Client: The site I'm interested in has a tryptophan on one of its strands. It belongs to a bacterial DUF2442 domain-containing protein, and the binder is a nanobody.

The target sequence: MLHLIDAKYVSDYRIWVSFDDGSDGVVNLSNLLKGPIFEPLKEFDQFKAFTVDPELETVVWSNGADLAPEFLKAHLEPNH

The starting nanobody: QVQLQESGGGLVQPGGSLRLSCAASGDISSFYLSGWYRQSPGKQRELVATIITTANGDHVYSVKGRFTISRENAKNAWYLQMNSLKPEDTGVYYCHAADESLGESWGQGTQVTVSS

Folding the sequences together gives this model.
């Protein structure tokens, strides 16, 4: 089971994430914030207000939105 | 807020190299992100390179292809080495930083032109 270890705001709608399998990278969420719970996160002050929840072991925003670690890993930006 | 200033841009032939420098006005040792973006006319800014300091103190480097990034805390600076430049690398290059307490900072940009 994949768990998120760390997350940092990068810029715009980008966050950097790292996982317990040793992988890491940047996810650009600008086109992935879809649906009623994610719409408020298009405001940058809301978007930046995330934490890594110690029980869910993933990123959680202040409004209760979260994204699964597998979803984040599947959308990591390539380094090429 | 720390101020950032880019230097080292200019006109270069395809296949050439440039080294960009980002000078910070203060101590950068607490920055968890040091990076470079570029923006071509009519396009959104794209991420070119980052150095990220993880929660456990490790440094993670991420760069596009032909480029490398380095950081010198003692000089309050970080660098983008660009090799084998192509016309599509033309754009304004911005340095960027983030700190847990101070937030993010951007430079004013330096023009890189790779002429055919």
């Amino acid at each position: 089971m994949l768990h998120l270890i760390d997350a940092k705001y990068v810029s715009d709608y980008r966050i950097w994430v790292s996982f317990d399998d040793g992988s890491d990278g940047v996810v650009n969420l600008s086109n992935l914030l879809k649906g009623p719970i994610f719409e408020p996160l298009k405001e940058f002050d809301q978007f930046k207000a995330f934490t890594v929840d110690p029980e869910l072991e993933t990123v959680v925003w202040s409004n209760g939105a979260d994204l699964a670690p597998e979803f984040l890993k599947a959308h990591l930006e390539p380094n090429h | 807020q720390v101020q950032l200033q880019e230097s080292g841009g200019g006109l270069v032939q395809p296949g050439g190299s440039l080294r960009l420098s980002c000078a910070a006005s203060g101590d950068i040792s607490s920055f968890y992100l040091s990076g470079w973006y570029r923006q071509s006319p009519g396009k959104q800014r794209e991420l070119v390179a980052t150095i990220i300091t993880t929660a456990n103190g490790d440094h993670v480097y991420s760069v596009k292809g032909r480029f490398t990034i380095s950081r010198e805390n003692a000089k309050n600076a970080w660098y983008l080495q660009m090799n084998s430049l192509k016309p599509e690398d033309t754009g304004v290059y911005y340095c960027h930083a983030a700190d847990e307490s101070l937030g993010e900072s951007w430079g004013q940009g330096t023009q890189v032109t790779v002429s055919s």

Consultant: That is W16, counting sequentially along each chain rather than by an antibody scheme. In the starting model, binder I52 and T54 of CDR2 rest against it. In CDR1, Y32 meets target K8 and Y9, and L33 meets target V10. E100 of CDR3 forms a salt bridge with K8. All structures and binding effects here are predictions, and none is a measurement.

Client: Take each step against the running best. Might S30K be expected to bind more poorly?

Consultant: No, it should bind better, and it becomes the running best. Neither serine nor lysine at this CDR1 position holds a steady contact. Elsewhere, binder I52 gains target K8 and binder L102 reaches target K48, so the benefit may be indirect.

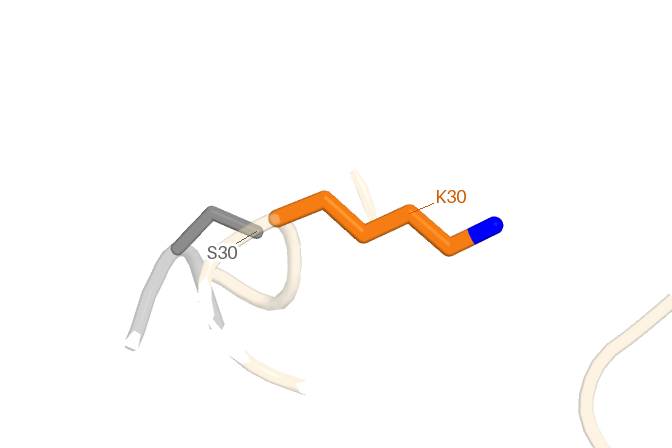
S30K, with no target residue near enough to draw; close-ups show the old side chain in gray, the new in orange and target residues in blue. Each close-up shows one of several predicted models, with close polar atoms joined by dashes; some don't hold up in repeat predictions, and the text doesn't count them.

Client: Categorise the prediction for Y32H: affinity-enhancing, affinity-reducing or affinity-neutral.

Consultant: Strongly affinity-reducing in the model. The tyrosine lies against target K8 and Y9 and hydrogen-bonds to the Y9 backbone. With histidine, no reliable placement emerges. The shorter ring may be unable to supply both the packing and the bond.

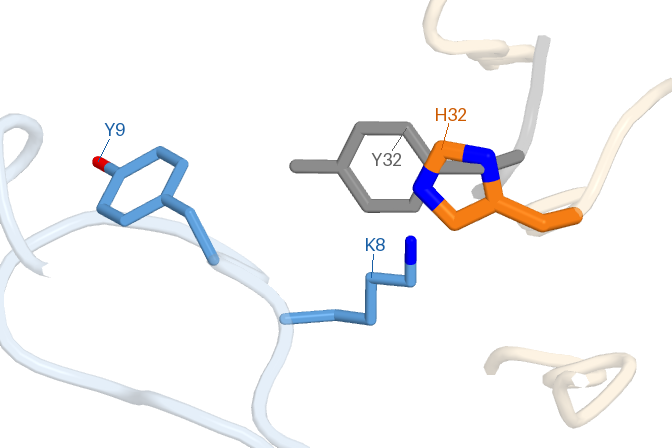
Y32H beside target K8 and Y9.

Client: Does N56R do anything to predicted binding?

Consultant: Yes, it strengthens it greatly and is carried forward. Neither residue at this CDR2 position has a lasting contact, but the nanobody shifts. Binder H59 now meets target W16, and framework Y61 lies against target R14 and hydrogen-bonds to it. Binder R45, L47 and A55 let go of target D12, V26 and D6, respectively. The new seating probably accounts for the gain.

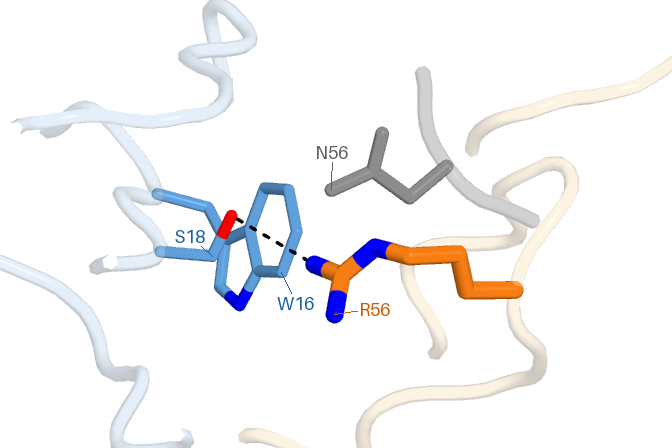
N56R near target W16 and S18, with the old binder laid onto the new pose.

Client: Might Y32L/T54I be expected to bind more poorly?

Consultant: Yes, much poorer binding is expected. Y32 had its backbone bond to target Y9, and T54 touched W16, but the variant has no trustworthy pose. Leucine lacks a hydrogen-bonding side chain and isoleucine adds bulk; either could be responsible.

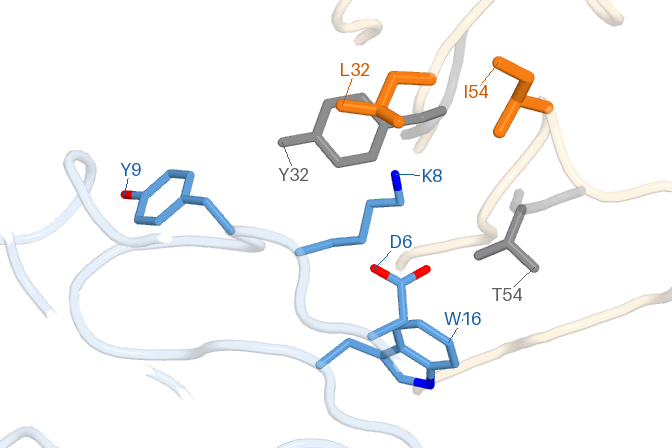
Y32L/T54I laid onto the earlier pose, near target D6, K8, Y9 and W16.

Client: How would you categorise L33F?

Consultant: As sharply affinity-reducing, by prediction. Phenylalanine still touches target V10, as leucine does. However, binder I52 loses K8, and Y61 leaves target R14 for N79. The larger ring may disturb the fit across the strands.

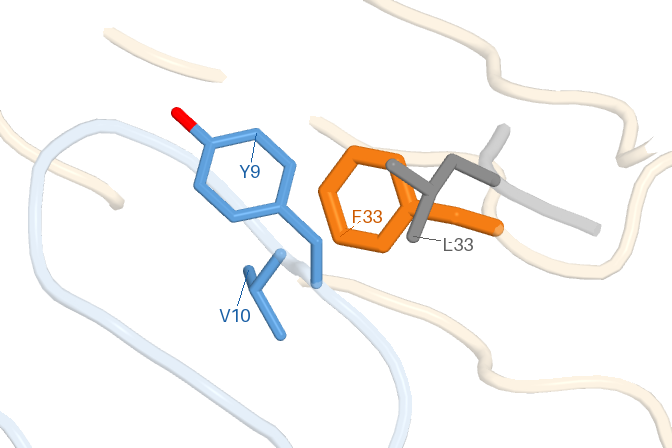
L33F beside target Y9 and V10.

Client: Does H59L/E100D change binding at all?

Consultant: Yes, the model has it much weaker. H59 touches target W16 and hydrogen-bonds to D24, whereas leucine keeps neither contact. The shorter D100 only grazes K8, the pose shifts, and binder Y61 loses R14 and V26. This pair doesn't separate the two effects.

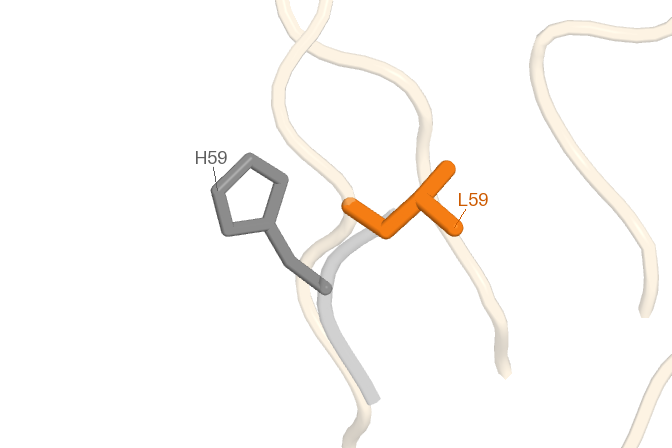
H59L, with the old binder laid onto the new pose and no target residue near enough to draw.

Client: Should I expect poorer binding from Y32F?

Consultant: Yes, far poorer in the prediction. The ring stays against target K8, but the bond to the Y9 backbone goes, as do the I52 contact with K8 and the Y61 bond to R14. Only a hydroxyl has been removed, which suggests that it helps anchor the binder to the strand.

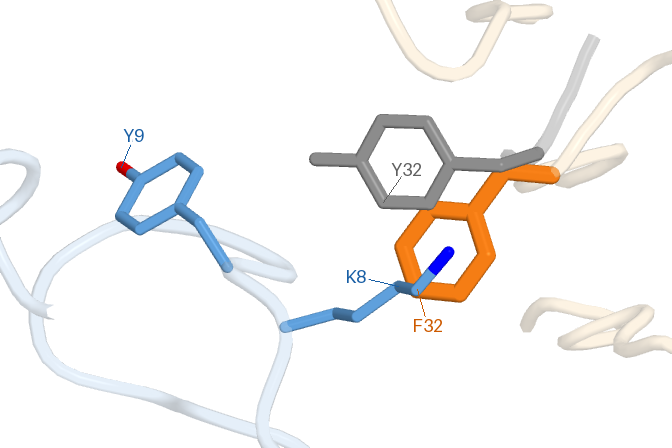
Y32F beside target K8 and Y9.

Client: Which category does I52M fall into?

Consultant: It is predicted to be strongly affinity-reducing. Isoleucine spans target K8 and W16, while methionine keeps only W16, and binder Y61 comes away from R14. A branched side chain may fill the space between the lysine's carbon stem and the tryptophan ring better than a flexible, unbranched one.

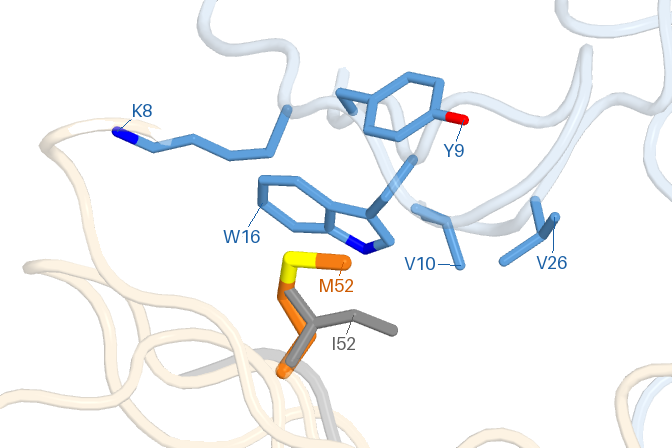
I52M among target K8, Y9, V10, W16 and V26.

Client: Does H59W/E100Q have any effect?

Consultant: Yes, it greatly weakens computed binding. The model can't settle on a complex, so the new contacts are unknown. Tryptophan is much bulkier than the histidine that met target W16 and D24, and neutral glutamine cannot form the salt bridge with K8. Either might matter.

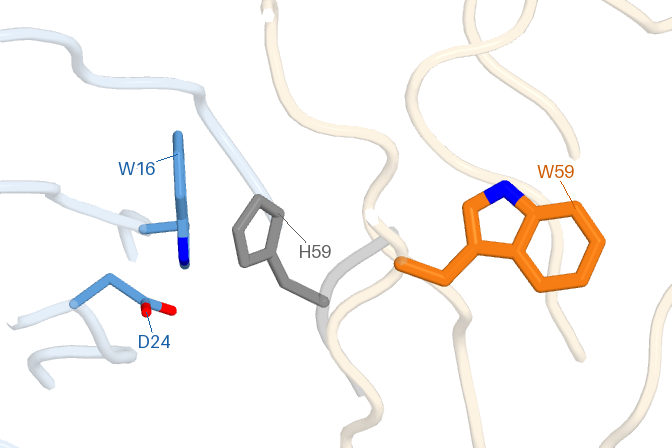
H59W beside target W16 and D24.

Client: Might T54Q bind more poorly?

Consultant: Yes, poorer binding is expected. Glutamine keeps threonine's contact with target W16 and also reaches K8, but binder I52 loses K8. The longer side chain may be displacing a more useful contact.

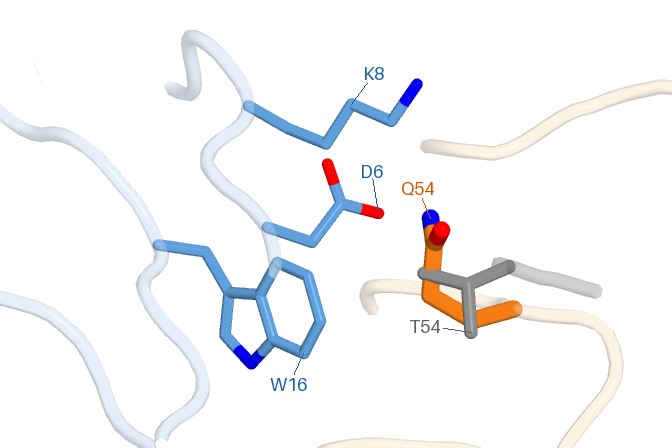
T54Q near target D6, K8 and W16.

Client: Categorise I52G/R56K for me.

Consultant: Heavily affinity-reducing in the prediction, with no dependable pose. Glycine removes the side chain that spanned target K8 and W16, the likelier cause. Still, R56 came in with a large gain despite lacking a steady contact, so its replacement may contribute.

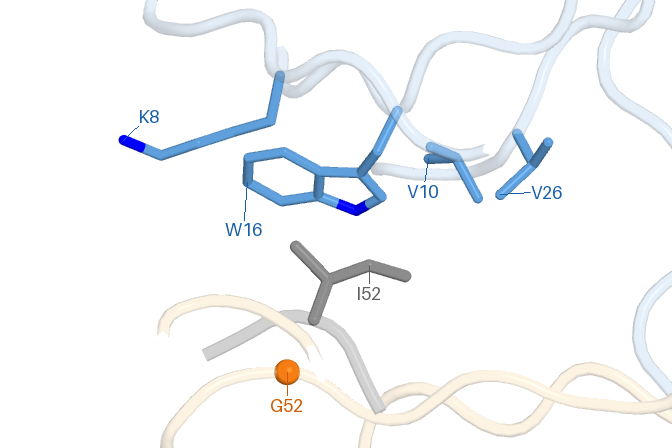
I52G laid onto the earlier pose, near target K8, V10, W16 and V26.

Client: Does T54S/E100D do anything to binding?

Consultant: Yes, it is predicted to strengthen it, and both mutations join the running best. Serine still touches target W16, and aspartate keeps the salt bridge with K8. Smaller side chains with the same chemistry may sit more comfortably, but neither can be credited alone. Evidently D100 can reach K8 in this setting.

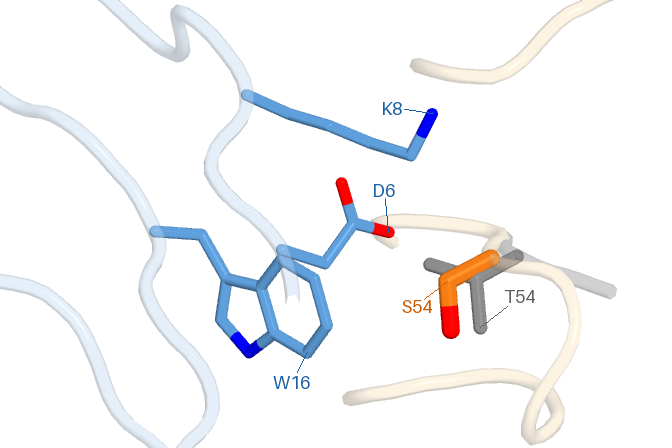
T54S near target D6, K8 and W16.

Client: Might L33N be expected to bind more poorly?

Consultant: No, binding should be similar, and leucine stays. Asparagine keeps the contact with target V10 and adds a hydrogen bond to its backbone. Binder R45 regains its salt bridge with D12, but I52 loses K8 and V10. The gains and losses seem to cancel.

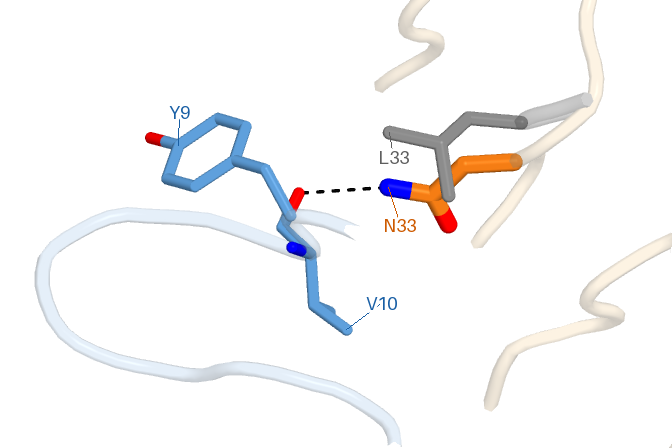
L33N beside target Y9 and V10.

Client: Where would you put L33S/S54H?

Consultant: Among the strongly affinity-reducing predictions. The nanobody adopts a different pose. Position 33 leaves target V10 and merely brushes P36, while position 54 leaves W16 for K34, F38, L67 and F71. Those new contacts apparently don't make up for the original site.

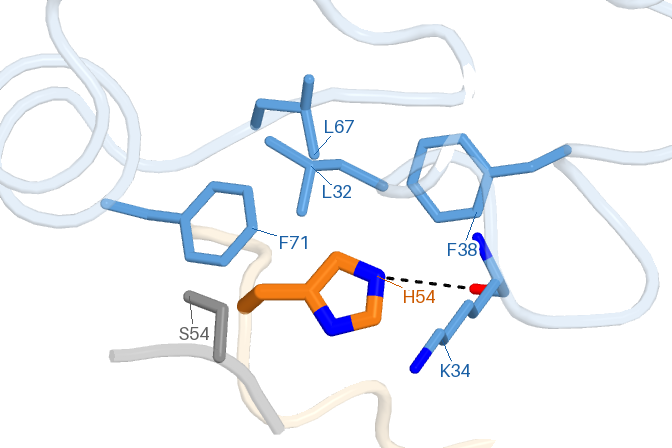
S54H among target L32, K34, F38, L67 and F71, with the old binder laid onto the new pose.

Client: Does Y32T affect binding?

Consultant: Yes, it weakens it in the model. Threonine has a hydroxyl but is probably too short to use it here, and the contacts with target K8 and Y9 disappear. The contacts don't explain why this costs less than phenylalanine did earlier.

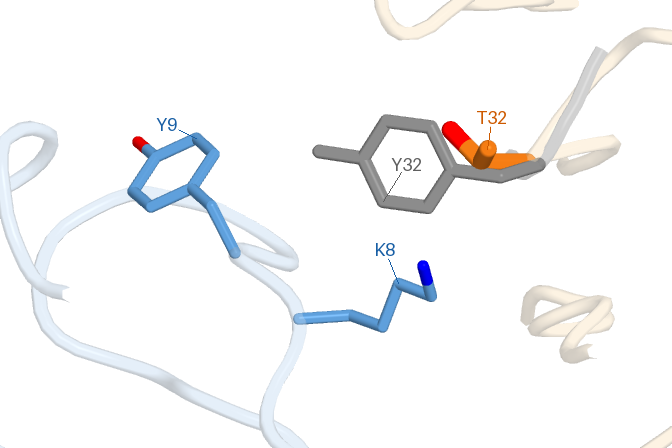
Y32T near target K8 and Y9.

Client: Is L33I/I52V likely to bind more poorly?

Consultant: Yes, much poorer binding is expected. I33 still meets target V10, but V52 keeps only W16, giving up K8 and V10, and binder Y61 loses R14. Valine may lack the reach, though the altered branching at 33 could share the blame.

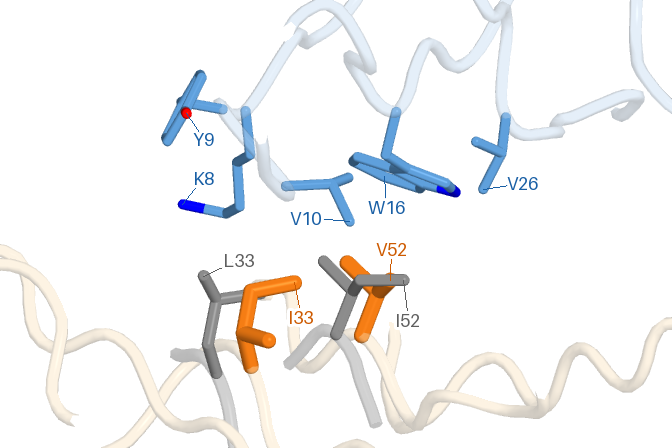
L33I/I52V among target K8, Y9, V10, W16 and V26.

Client: And the category for Y32W?

Consultant: Strongly affinity-reducing, as computed. Tryptophan lies against target K8 and Y9 just as tyrosine does, but makes no bond to the Y9 backbone. A large aromatic surface seems insufficient without a suitably placed hydrogen-bonding group.

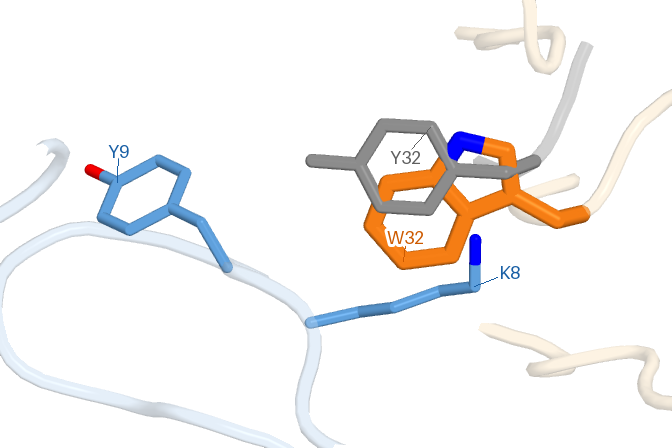
Y32W beside target K8 and Y9.

Client: Does Y32F/T53D do anything to binding?

Consultant: Yes, it is expected to weaken it greatly. F32 touches target K8 and W16 but loses Y9. In CDR2, T53 only skimmed K8, and aspartate forms no salt bridge with it. Binder R56 gains bonds to the target's F19 and G22 backbone, while I52 and H59 lose contacts. Y32F alone was already costly, so the part played by T53D is unclear.

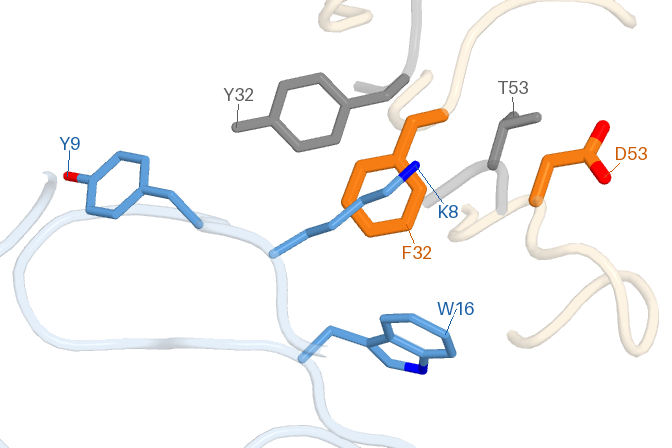
Y32F/T53D near target K8, Y9 and W16.

Client: Might S54L be expected to bind more poorly?

Consultant: Yes, it should bind far more poorly. Leucine touches target W16 as serine does, and binder R56 gains a bond to S18, but I52 loses K8. As with glutamine, extra bulk here may unsettle the neighbouring packing.

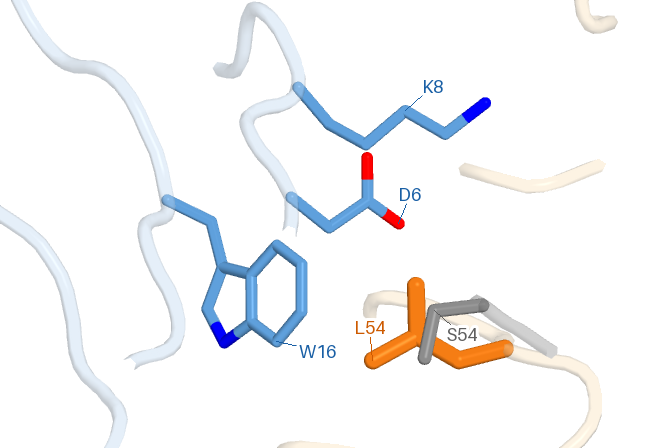
S54L near target D6, K8 and W16.

Client: Which design comes out best overall?

Consultant: The S30K/T54S/N56R/E100D variant, which has a confidently modelled interface and is predicted to bind far better than the start.

Its sequence: QVQLQESGGGLVQPGGSLRLSCAASGDISKFYLSGWYRQSPGKQRELVATIITSARGDHVYSVKGRFTISRENAKNAWYLQMNSLKPEDTGVYYCHAADDSLGESWGQGTQVTVSS

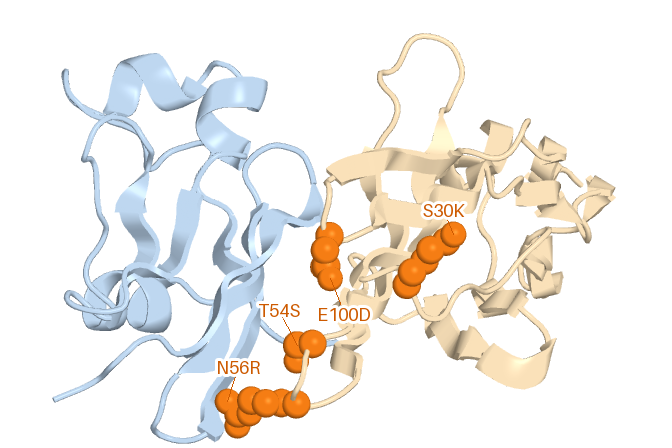
The final complex, with the target pale blue, the binder pale orange and side chains that differ from the start as orange spheres.

Client: So what does this target want from a binder?

Consultant: The predictions favor tyrosine at binder position 32, lying against target K8 and Y9 and bonding to the Y9 backbone. They favor isoleucine at 52, spanning K8, V10 and W16, and a small residue such as serine at 54 beside W16. At 33, against V10, medium-sized leucine or asparagine serves.

Around that core, the best model has binder H59 meeting W16 and bonding to D24, Y61 bonding to R14 and E77, and an acid at 100 pairing with K8. The case for these is less direct, since 59 and 100 change only in pairs and 61 never changes. K30 and R56 are favored too, apparently through indirect effects.

The predictions argue against replacing Y32 or I52, even conservatively, against phenylalanine at 33, and against bulk at 54. They also warn against new contacts gained at the cost of the binder's hold on target K8, Y9 and R14.